The binder, an antibody Fv, covered a helix, the loop and strand that follow it, and a neighbouring loop on an antibiotic biosynthesis monooxygenase from an Acidimicrobiia bacterium. All structures and binding effects described here came from a computational model, and none was measured.

Target sequence: MKQIEVSEFLVTQGEMQAFTSAMQTWERLAMRDENGPEQHAVLVNDENACLVTAVTQFASAERAAAFRETGLGDELLARVSAHCDKAPVVRHYSLYYEAGPEGPDVVFGQDVHESG

Starting Fv: VH: QVQLVQSGAEVKKPGASVKVSCKASGYTFKSGFIHWVRQAPGQGLEWMGTIFPTLGETNYAQKFQGRVSMTRDTSTSTVYMELSSLRYEDTAVYYCARLPFEYDSSSGRTSSFYLDYWGQGTLVTVSS VL: QSVLTQPASVSGSPGQSITISCTGTSSDVLKSDFLSWYQQHPGKAPKLMIYEVSKRPSGVSSRFSGSKSGNTASLTISGLQAEDEADYYCFSKLRGFYFVFGGGTKLTVL

Here is the predicted structure of the unmutated complex.
Amino acid sequence: MKQIEVSEFLVTQGEMQAFTSAMQTWERLAMRDENGPEQHAVLVNDENACLVTAVTQFASAERAAAFRETGLGDELLARVSAHCDKAPVVRHYSLYYEAGPEGPDVVFGQDVHESG
Amino acid sequence: QVQLVQSGAEVKKPGASVKVSCKASGYTFKSGFIHWVRQAPGQGLEWMGTIFPTLGETNYAQKFQGRVSMTRDTSTSTVYMELSSLRYEDTAVYYCARLPFEYDSSSGRTSSFYLDYWGQGTLVTVSS
Amino acid sequence: QSVLTQPASVSGSPGQSITISCTGTSSDVLKSDFLSWYQQHPGKAPKLMIYEVSKRPSGVSSRFSGSKSGNTASLTISGLQAEDEADYYCFSKLRGFYFVFGGGTKLTVL
């Protein structure tokens, strides 16, 4: 089952460019790790441009845990967090299912696709 | 238990260099950054810089840029701070301190920016 | 001169409450919540008392509390005791991965 990590940041006003540069370094180095994430999206809140959400997908909970044990992700996150007003809030989720125009895709270990 | 054990006191002449070591134990070395802080006799605390243990990158206070070099040896869990072109005003106690970076499994938060464990200090005296 | 200003000294009697201030020299200095307080007895290394403005690490007495309003952070010690006599420093993140200590405050317990 894929593991999703959702990270919420309050970027210091005037530091978005530095935050973005730090985040792109995070992405490059983390995704090269053998247990690193397979996808990473960075969202900016439409109401407040200082509120940033990163949605990070790992192939499994085991790979996500192994990546956290390396210390690399924590060090890279600290570099990103240095451009924030508050400590980030990081939450972990199991991807239950995702859907598109053809209906739900496969949830790990089960087929939940209803159309298509 | 976390410990930071520093090398012993040093006496140096103006213009020389000093290298102070800080050996970390009781935690995974890669899960905390080491900062260096000094305190001249009768004076306050002064932040000098930090080193990131995994990547080895450093950030120095502008005052020390060009005179300070921080390195680490991951195999011995030791960081080093070298200060060159010493002056009389560099006489101080030099501390290493840990900035923890731990994932909080209950809240999902990463650590903040504070110095939770400190070494015992290393007196460096600069005199003729 | 530090960009964080603390009074040079404060004093109080046993049992009283006292507050030590830490004020940024400009509005940008104390923007973040990454502010901490350290206690230092003579001849000893500093000890972390408060982090993230108001959080207490394990083992620190609830008599110590922290707050921030505008560009001023405050450390409050209630029920003042003789062993609280020490120097106190605020420490804050600036821009990026750069930090600064306040000048320090000597607390005397009369």

Residues were numbered sequentially along each chain, without an antibody numbering scheme. Binder residues are prefixed VH or VL, and unprefixed residues belong to the target. Each variant was built on and compared with the template, the best design up to that point.

## Variant 1: VH T110S

VH T110, in CDR-H3, rested against L77 of the helix. Replacing it with serine left predicted affinity essentially unchanged. The serine only grazed P88, which suggested that the threonine's contact with L77 had contributed little.

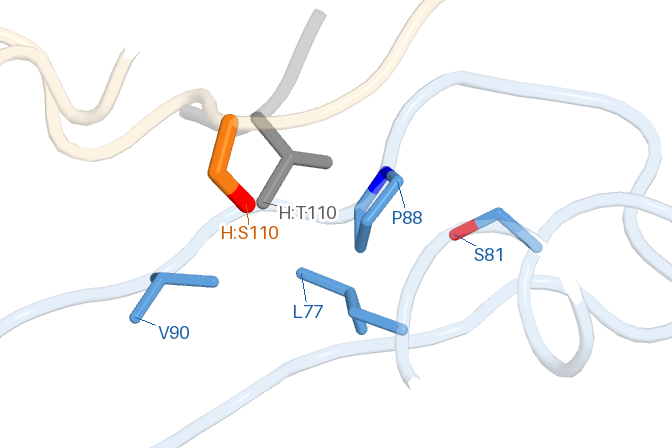
VH T110S near L77, P88 and V90, with the old side chain in gray, the new one in orange and target residues in blue. The close-ups each come from a single predicted structure, whose polar contacts are dashed; the discussion ignores those that don't recur across predictions.

## Variant 2: VL G96R

In CDR-L3, VL G96 made only marginal contact with E15, A82 and H83. Arginine here gave a predicted loss. It packed against H83, but VL K31 lost contact with T12, possibly because the added bulk displaced the light-chain loops.

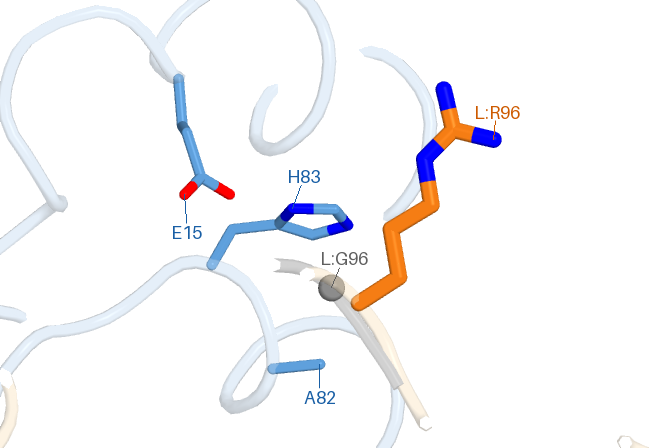
VL G96R with E15, A82 and H83.

## Variant 3: VL S32Y

VL S32 of CDR-L1 lay against D85. With tyrosine in its place, predicted binding was about the same. The longer side chain reached T12 and hydrogen-bonded to E15, apparently trading one set of contacts for another of similar value.

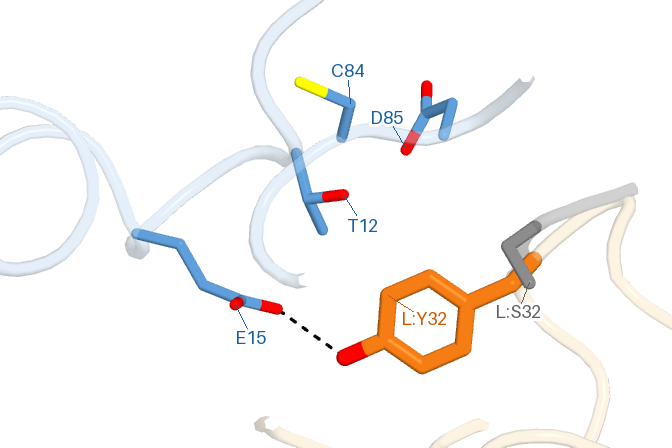
VL S32Y with T12, E15, C84 and D85.

## Variant 4: VL G96L

The glycine skirting E15, A82 and H83 was next changed to leucine. Predicted affinity decreased. Like arginine, leucine contacted H83 while VL K31 came away from T12. Since a charged and a nonpolar side chain behaved alike, size or the loss of glycine's backbone freedom was a likelier cause than charge.

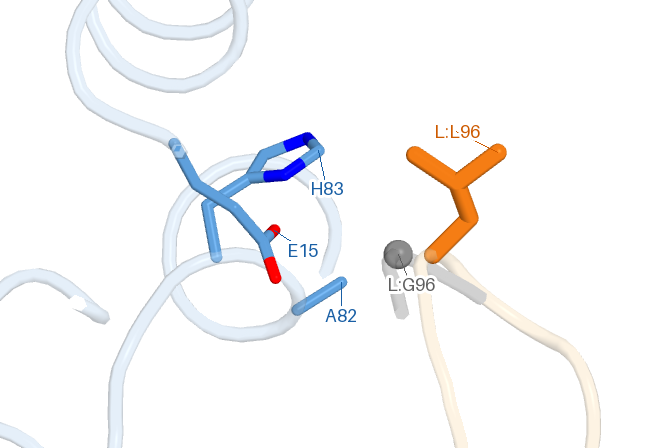
VL G96L with E15, A82 and H83.

## Variant 5: VH P53A

VH P53, in CDR-H2, lay just within reach of E75. Alanine had no appreciable effect on predicted binding. Unlike proline, it has a backbone NH, and it formed a backbone hydrogen bond to E75; greater loop flexibility may have offset that bond.

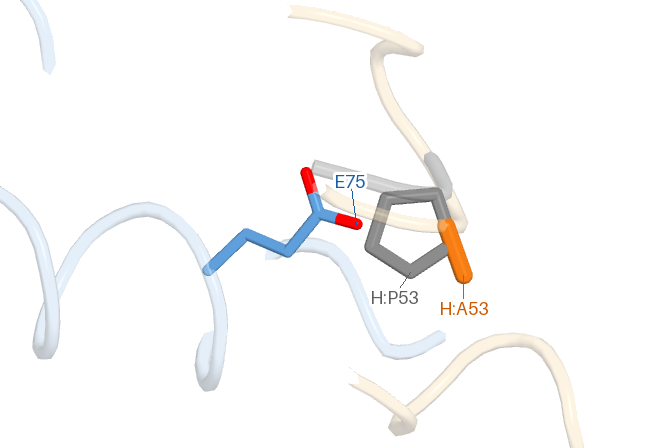
VH P53A beside E75.

## Variant 6: VH G108S

VH G108 of CDR-H3 formed a main-chain hydrogen bond with V90 in the target strand. The serine variant was predicted to bind about as well as the template. Packing against R91 replaced the bond to V90, seemingly an even exchange.

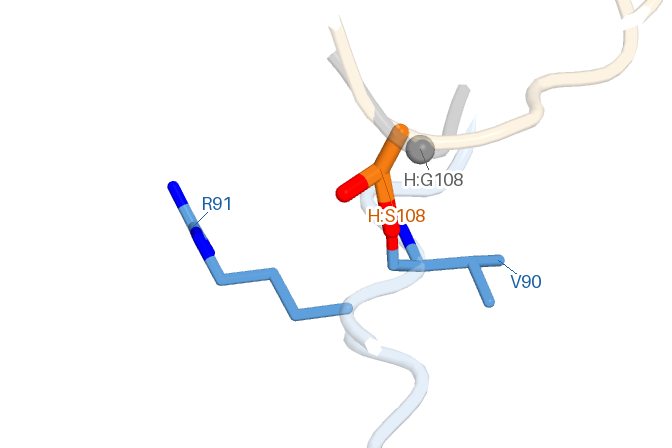
VH G108S with V90 and R91.

## Variant 7: VH E57S

VH E57, in CDR-H2, packed against R79 and formed a salt bridge with it. Substitution with serine produced a predicted gain, and this variant became the template. Serine hydrogen-bonded to R79, VH N59 now did so too, and VH T54 gained packing against G71 and L72. The shorter side chain may have let the loop settle closer to the helix, outweighing the salt bridge, which often contributes little when exposed to water.

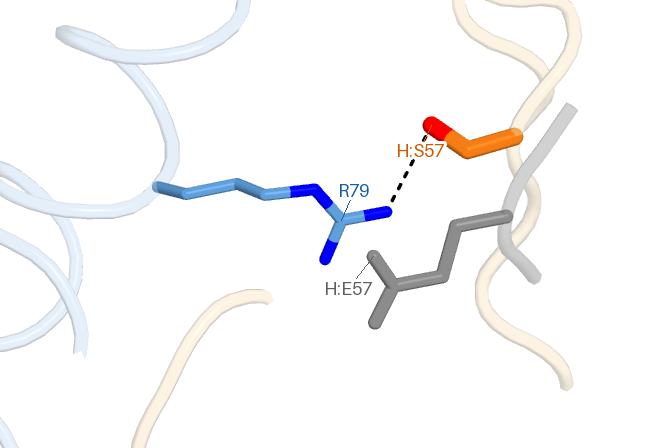
VH E57S beside R79.

## Variant 8: VH T54L

VH T54 packed against G71, L72 and E75, and hydrogen-bonded to the T70 backbone and to E75, the latter through both side chain and backbone. Predicted binding was weaker with leucine. It retained the backbone bond to E75 and the packing on G71 and L72, but the other hydrogen bonds disappeared, as did the one between VH N59 and R79. The site appeared to suit a compact side chain with a hydroxyl.

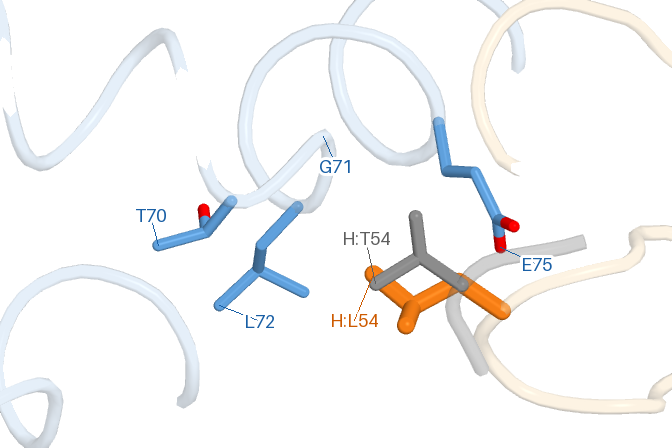
VH T54L with T70, G71, L72 and E75.

## Variant 9: VH T58I

VH T58 of CDR-H2 only brushed R79. A change to isoleucine was expected to hurt binding. The new residue made no stable target contact, while packing was lost between VH T54 and E75, VH F101 and L77, and VH Y103 and H92. Despite some new contacts elsewhere, this pointed to an indirect effect on how the heavy-chain loops sat.

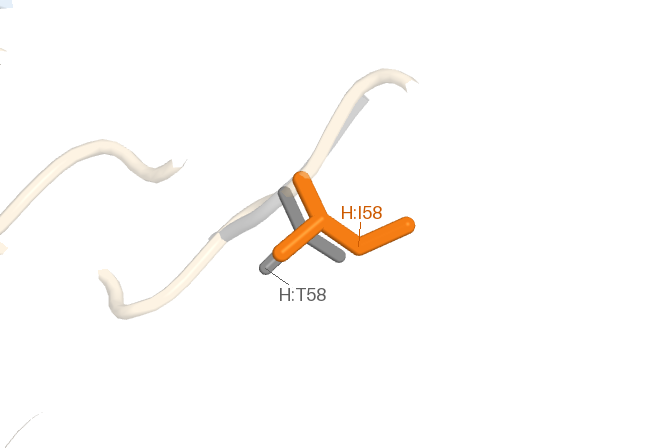
VH T58I, with no target residue close enough to be drawn.

## Variant 10: VH P53N

The proline at the margin of E75 was replaced with asparagine. The result was a predicted loss. Asparagine scarcely reached E75, and packing on that glutamate shifted from VH T54 to VH L55. Given that alanine had been tolerated on the earlier template, the larger, polar side chain may have distorted the turn.

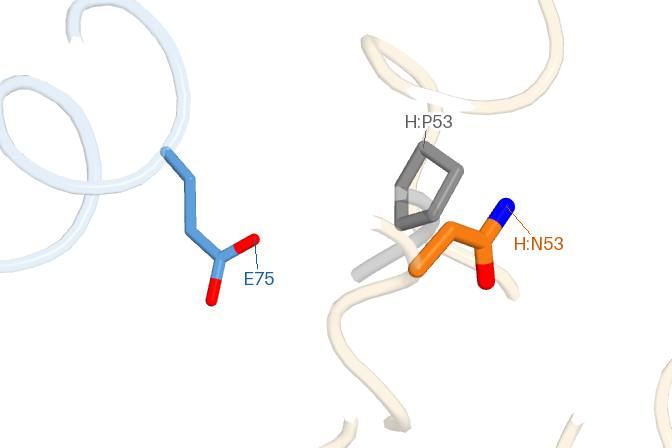
VH P53N beside E75.

## Variant 11: VH T110F

In the current template, VH T110 made only glancing contact with A87 and P88. Predicted affinity increased with phenylalanine, and the substitution was carried forward alongside VH E57S. The ring packed against D74, L77, P88 and V90, and the main chain hydrogen-bonded to that of P88. VH R109 also gained a bond to the A87 backbone, and VH K30 reached T70. The ring probably filled a largely nonpolar hollow between helix and strand that threonine and serine were too small to occupy.

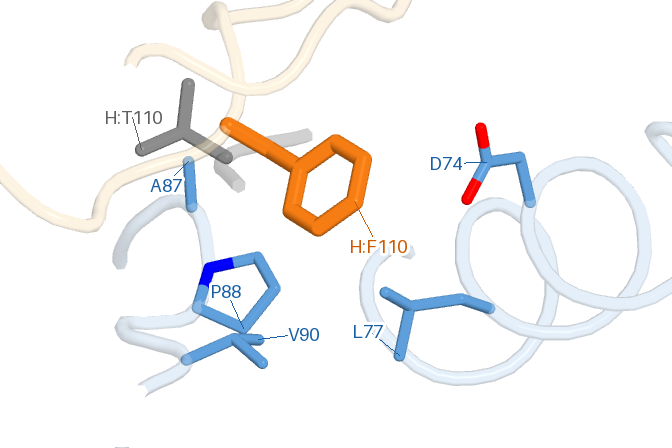
VH T110F with D74, L77, A87, P88 and V90.

## Variant 12: VH T54K

VH T54, still bonded to T70 and E75 and packed against G71, L72 and E75, was changed to lysine. This weakened predicted binding. Only the L72 packing and the backbone bond to E75 remained, and no salt bridge to E75 formed. As with leucine, a longer side chain apparently could not reproduce the short-range bonds of the threonine hydroxyl.

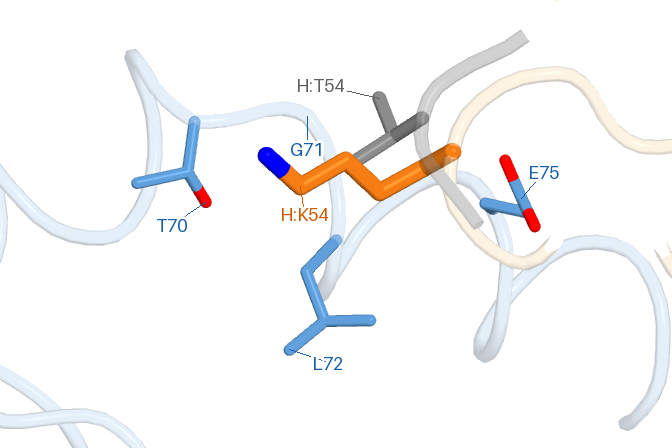
VH T54K with T70, G71, L72 and E75.

## Variant 13: VH R109Y

VH R109, in CDR-H3, lay against A87 and hydrogen-bonded to its backbone. Tyrosine caused a large predicted loss. It packed against V89 instead, while the adjacent VH F110 lost its packing on D74 and P88, and VL D33 lost its packing on K86. The arginine had probably helped anchor the loop so that the phenylalanine stayed seated.

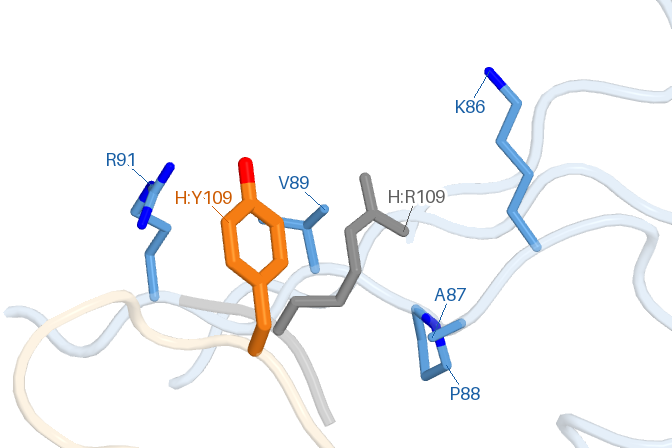
VH R109Y with K86, A87, P88, V89 and R91.

## Variant 14: VL F34P

VL F34 of CDR-L1 covered K86 and A87. With proline, predicted affinity fell. No lasting target contact remained at this position, so the loss of aromatic packing was a likely cause, although proline may also have strained the backbone.

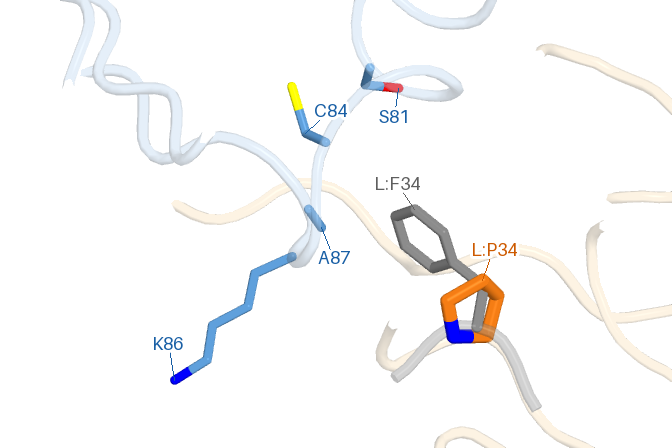
VL F34P with S81, C84, K86 and A87.

## Variant 15: VL K31S

VL K31, also in CDR-L1, leaned on T12. Serine was predicted to be neutral for binding, and the template was retained. It hydrogen-bonded to D85, and VL R95 gained a salt bridge with E15. These polar contacts at the rim evidently did little more than compensate for the lysine.

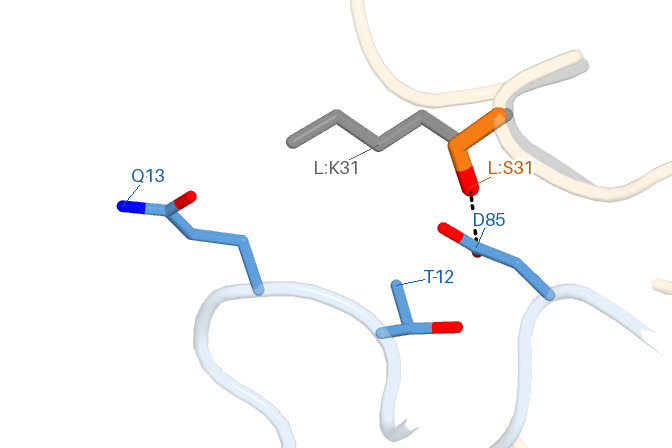
VL K31S with T12, Q13 and D85.

## Variant 16: VL G96I

VL G96, which by now shared a main-chain hydrogen bond with A82, was replaced with isoleucine. Predicted binding was much weaker. The complex could not be modelled reliably, so no new contacts could be assigned. A bulky, β-branched residue was plausibly a poor fit this close to the end of the helix, consistent with the arginine and leucine variants.

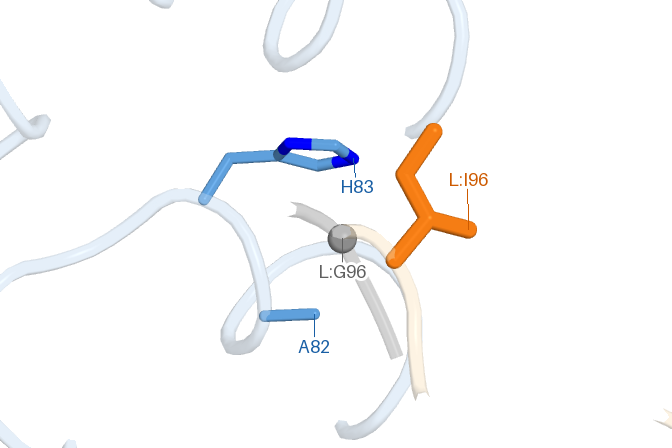
VL G96I with A82 and H83.

## Variant 17: VH L55Q

VH L55 of CDR-H2 packed against L72 and made a backbone hydrogen bond to E75. Glutamine sharply decreased predicted affinity. It only skimmed both residues, and the contacts of VH K30 with T70, VH T54 with G71 and VH N59 with R79 were lost, although others appeared elsewhere. The leucine pair had probably served as a hydrophobic anchor that a polar amide could not replace.

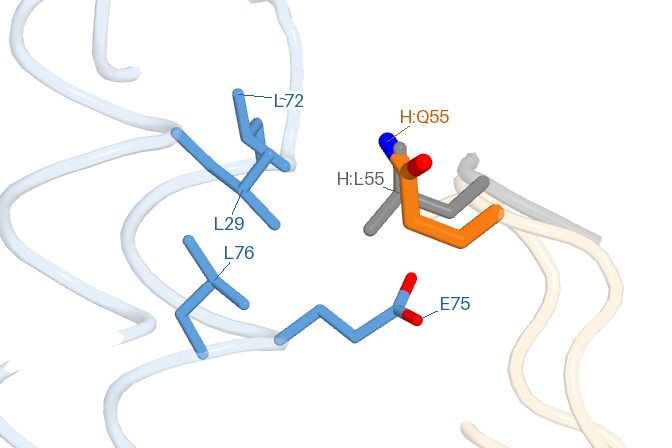
VH L55Q with L29, L72, E75 and L76.

## Resulting design and preferences of the target

The best design carried VH E57S/T110F. It was predicted to bind far more strongly than the starting Fv, and its interface was modelled with confidence.

Final Fv: VH: QVQLVQSGAEVKKPGASVKVSCKASGYTFKSGFIHWVRQAPGQGLEWMGTIFPTLGSTNYAQKFQGRVSMTRDTSTSTVYMELSSLRYEDTAVYYCARLPFEYDSSSGRFSSFYLDYWGQGTLVTVSS VL: QSVLTQPASVSGSPGQSITISCTGTSSDVLKSDFLSWYQQHPGKAPKLMIYEVSKRPSGVSSRFSGSKSGNTASLTISGLQAEDEADYYCFSKLRGFYFVFGGGTKLTVL

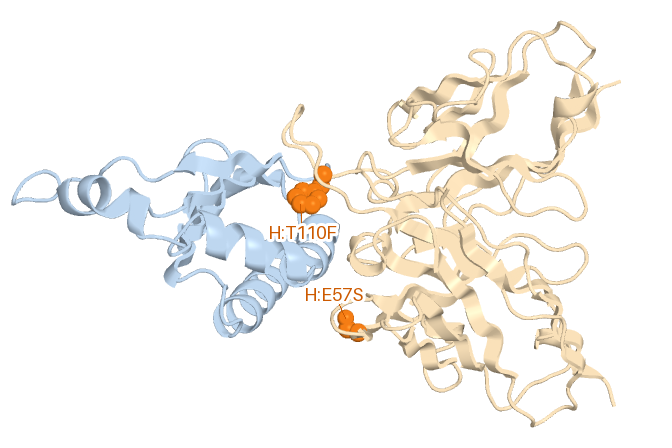
The whole final complex, with the target in pale blue, the binder in pale orange and the side chains that differ from the start as orange spheres.

Along the helix, the predictions favored a small hydroxyl-bearing residue at VH 54 for T70 and E75, a hydrophobic residue at VH 55 against L72, and serine over glutamate at VH 57 opposite R79. Between helix and strand, they favored an aromatic ring at VH 110 against L77, P88 and V90, supported by arginine at VH 109 on the A87 backbone. In the light chain, they favored phenylalanine at VL 34 over K86 and A87, and glycine at VL 96 beside A82. VH F33, VH F52, VH F101, VH F113 and VL F97 also lined the helix, but were never varied.

The substitutions tried at VL 31, VL 32 and VH 108 changed contacts without changing predicted affinity. The predictions argued against bulk at VL 96, longer side chains at VH 54, a polar residue at VH 55, tyrosine at VH 109 and proline at VL 34. They also disfavored asparagine at VH 53 and isoleucine at VH 58, positions that hardly contacted the target but seemed to help position the residues that did.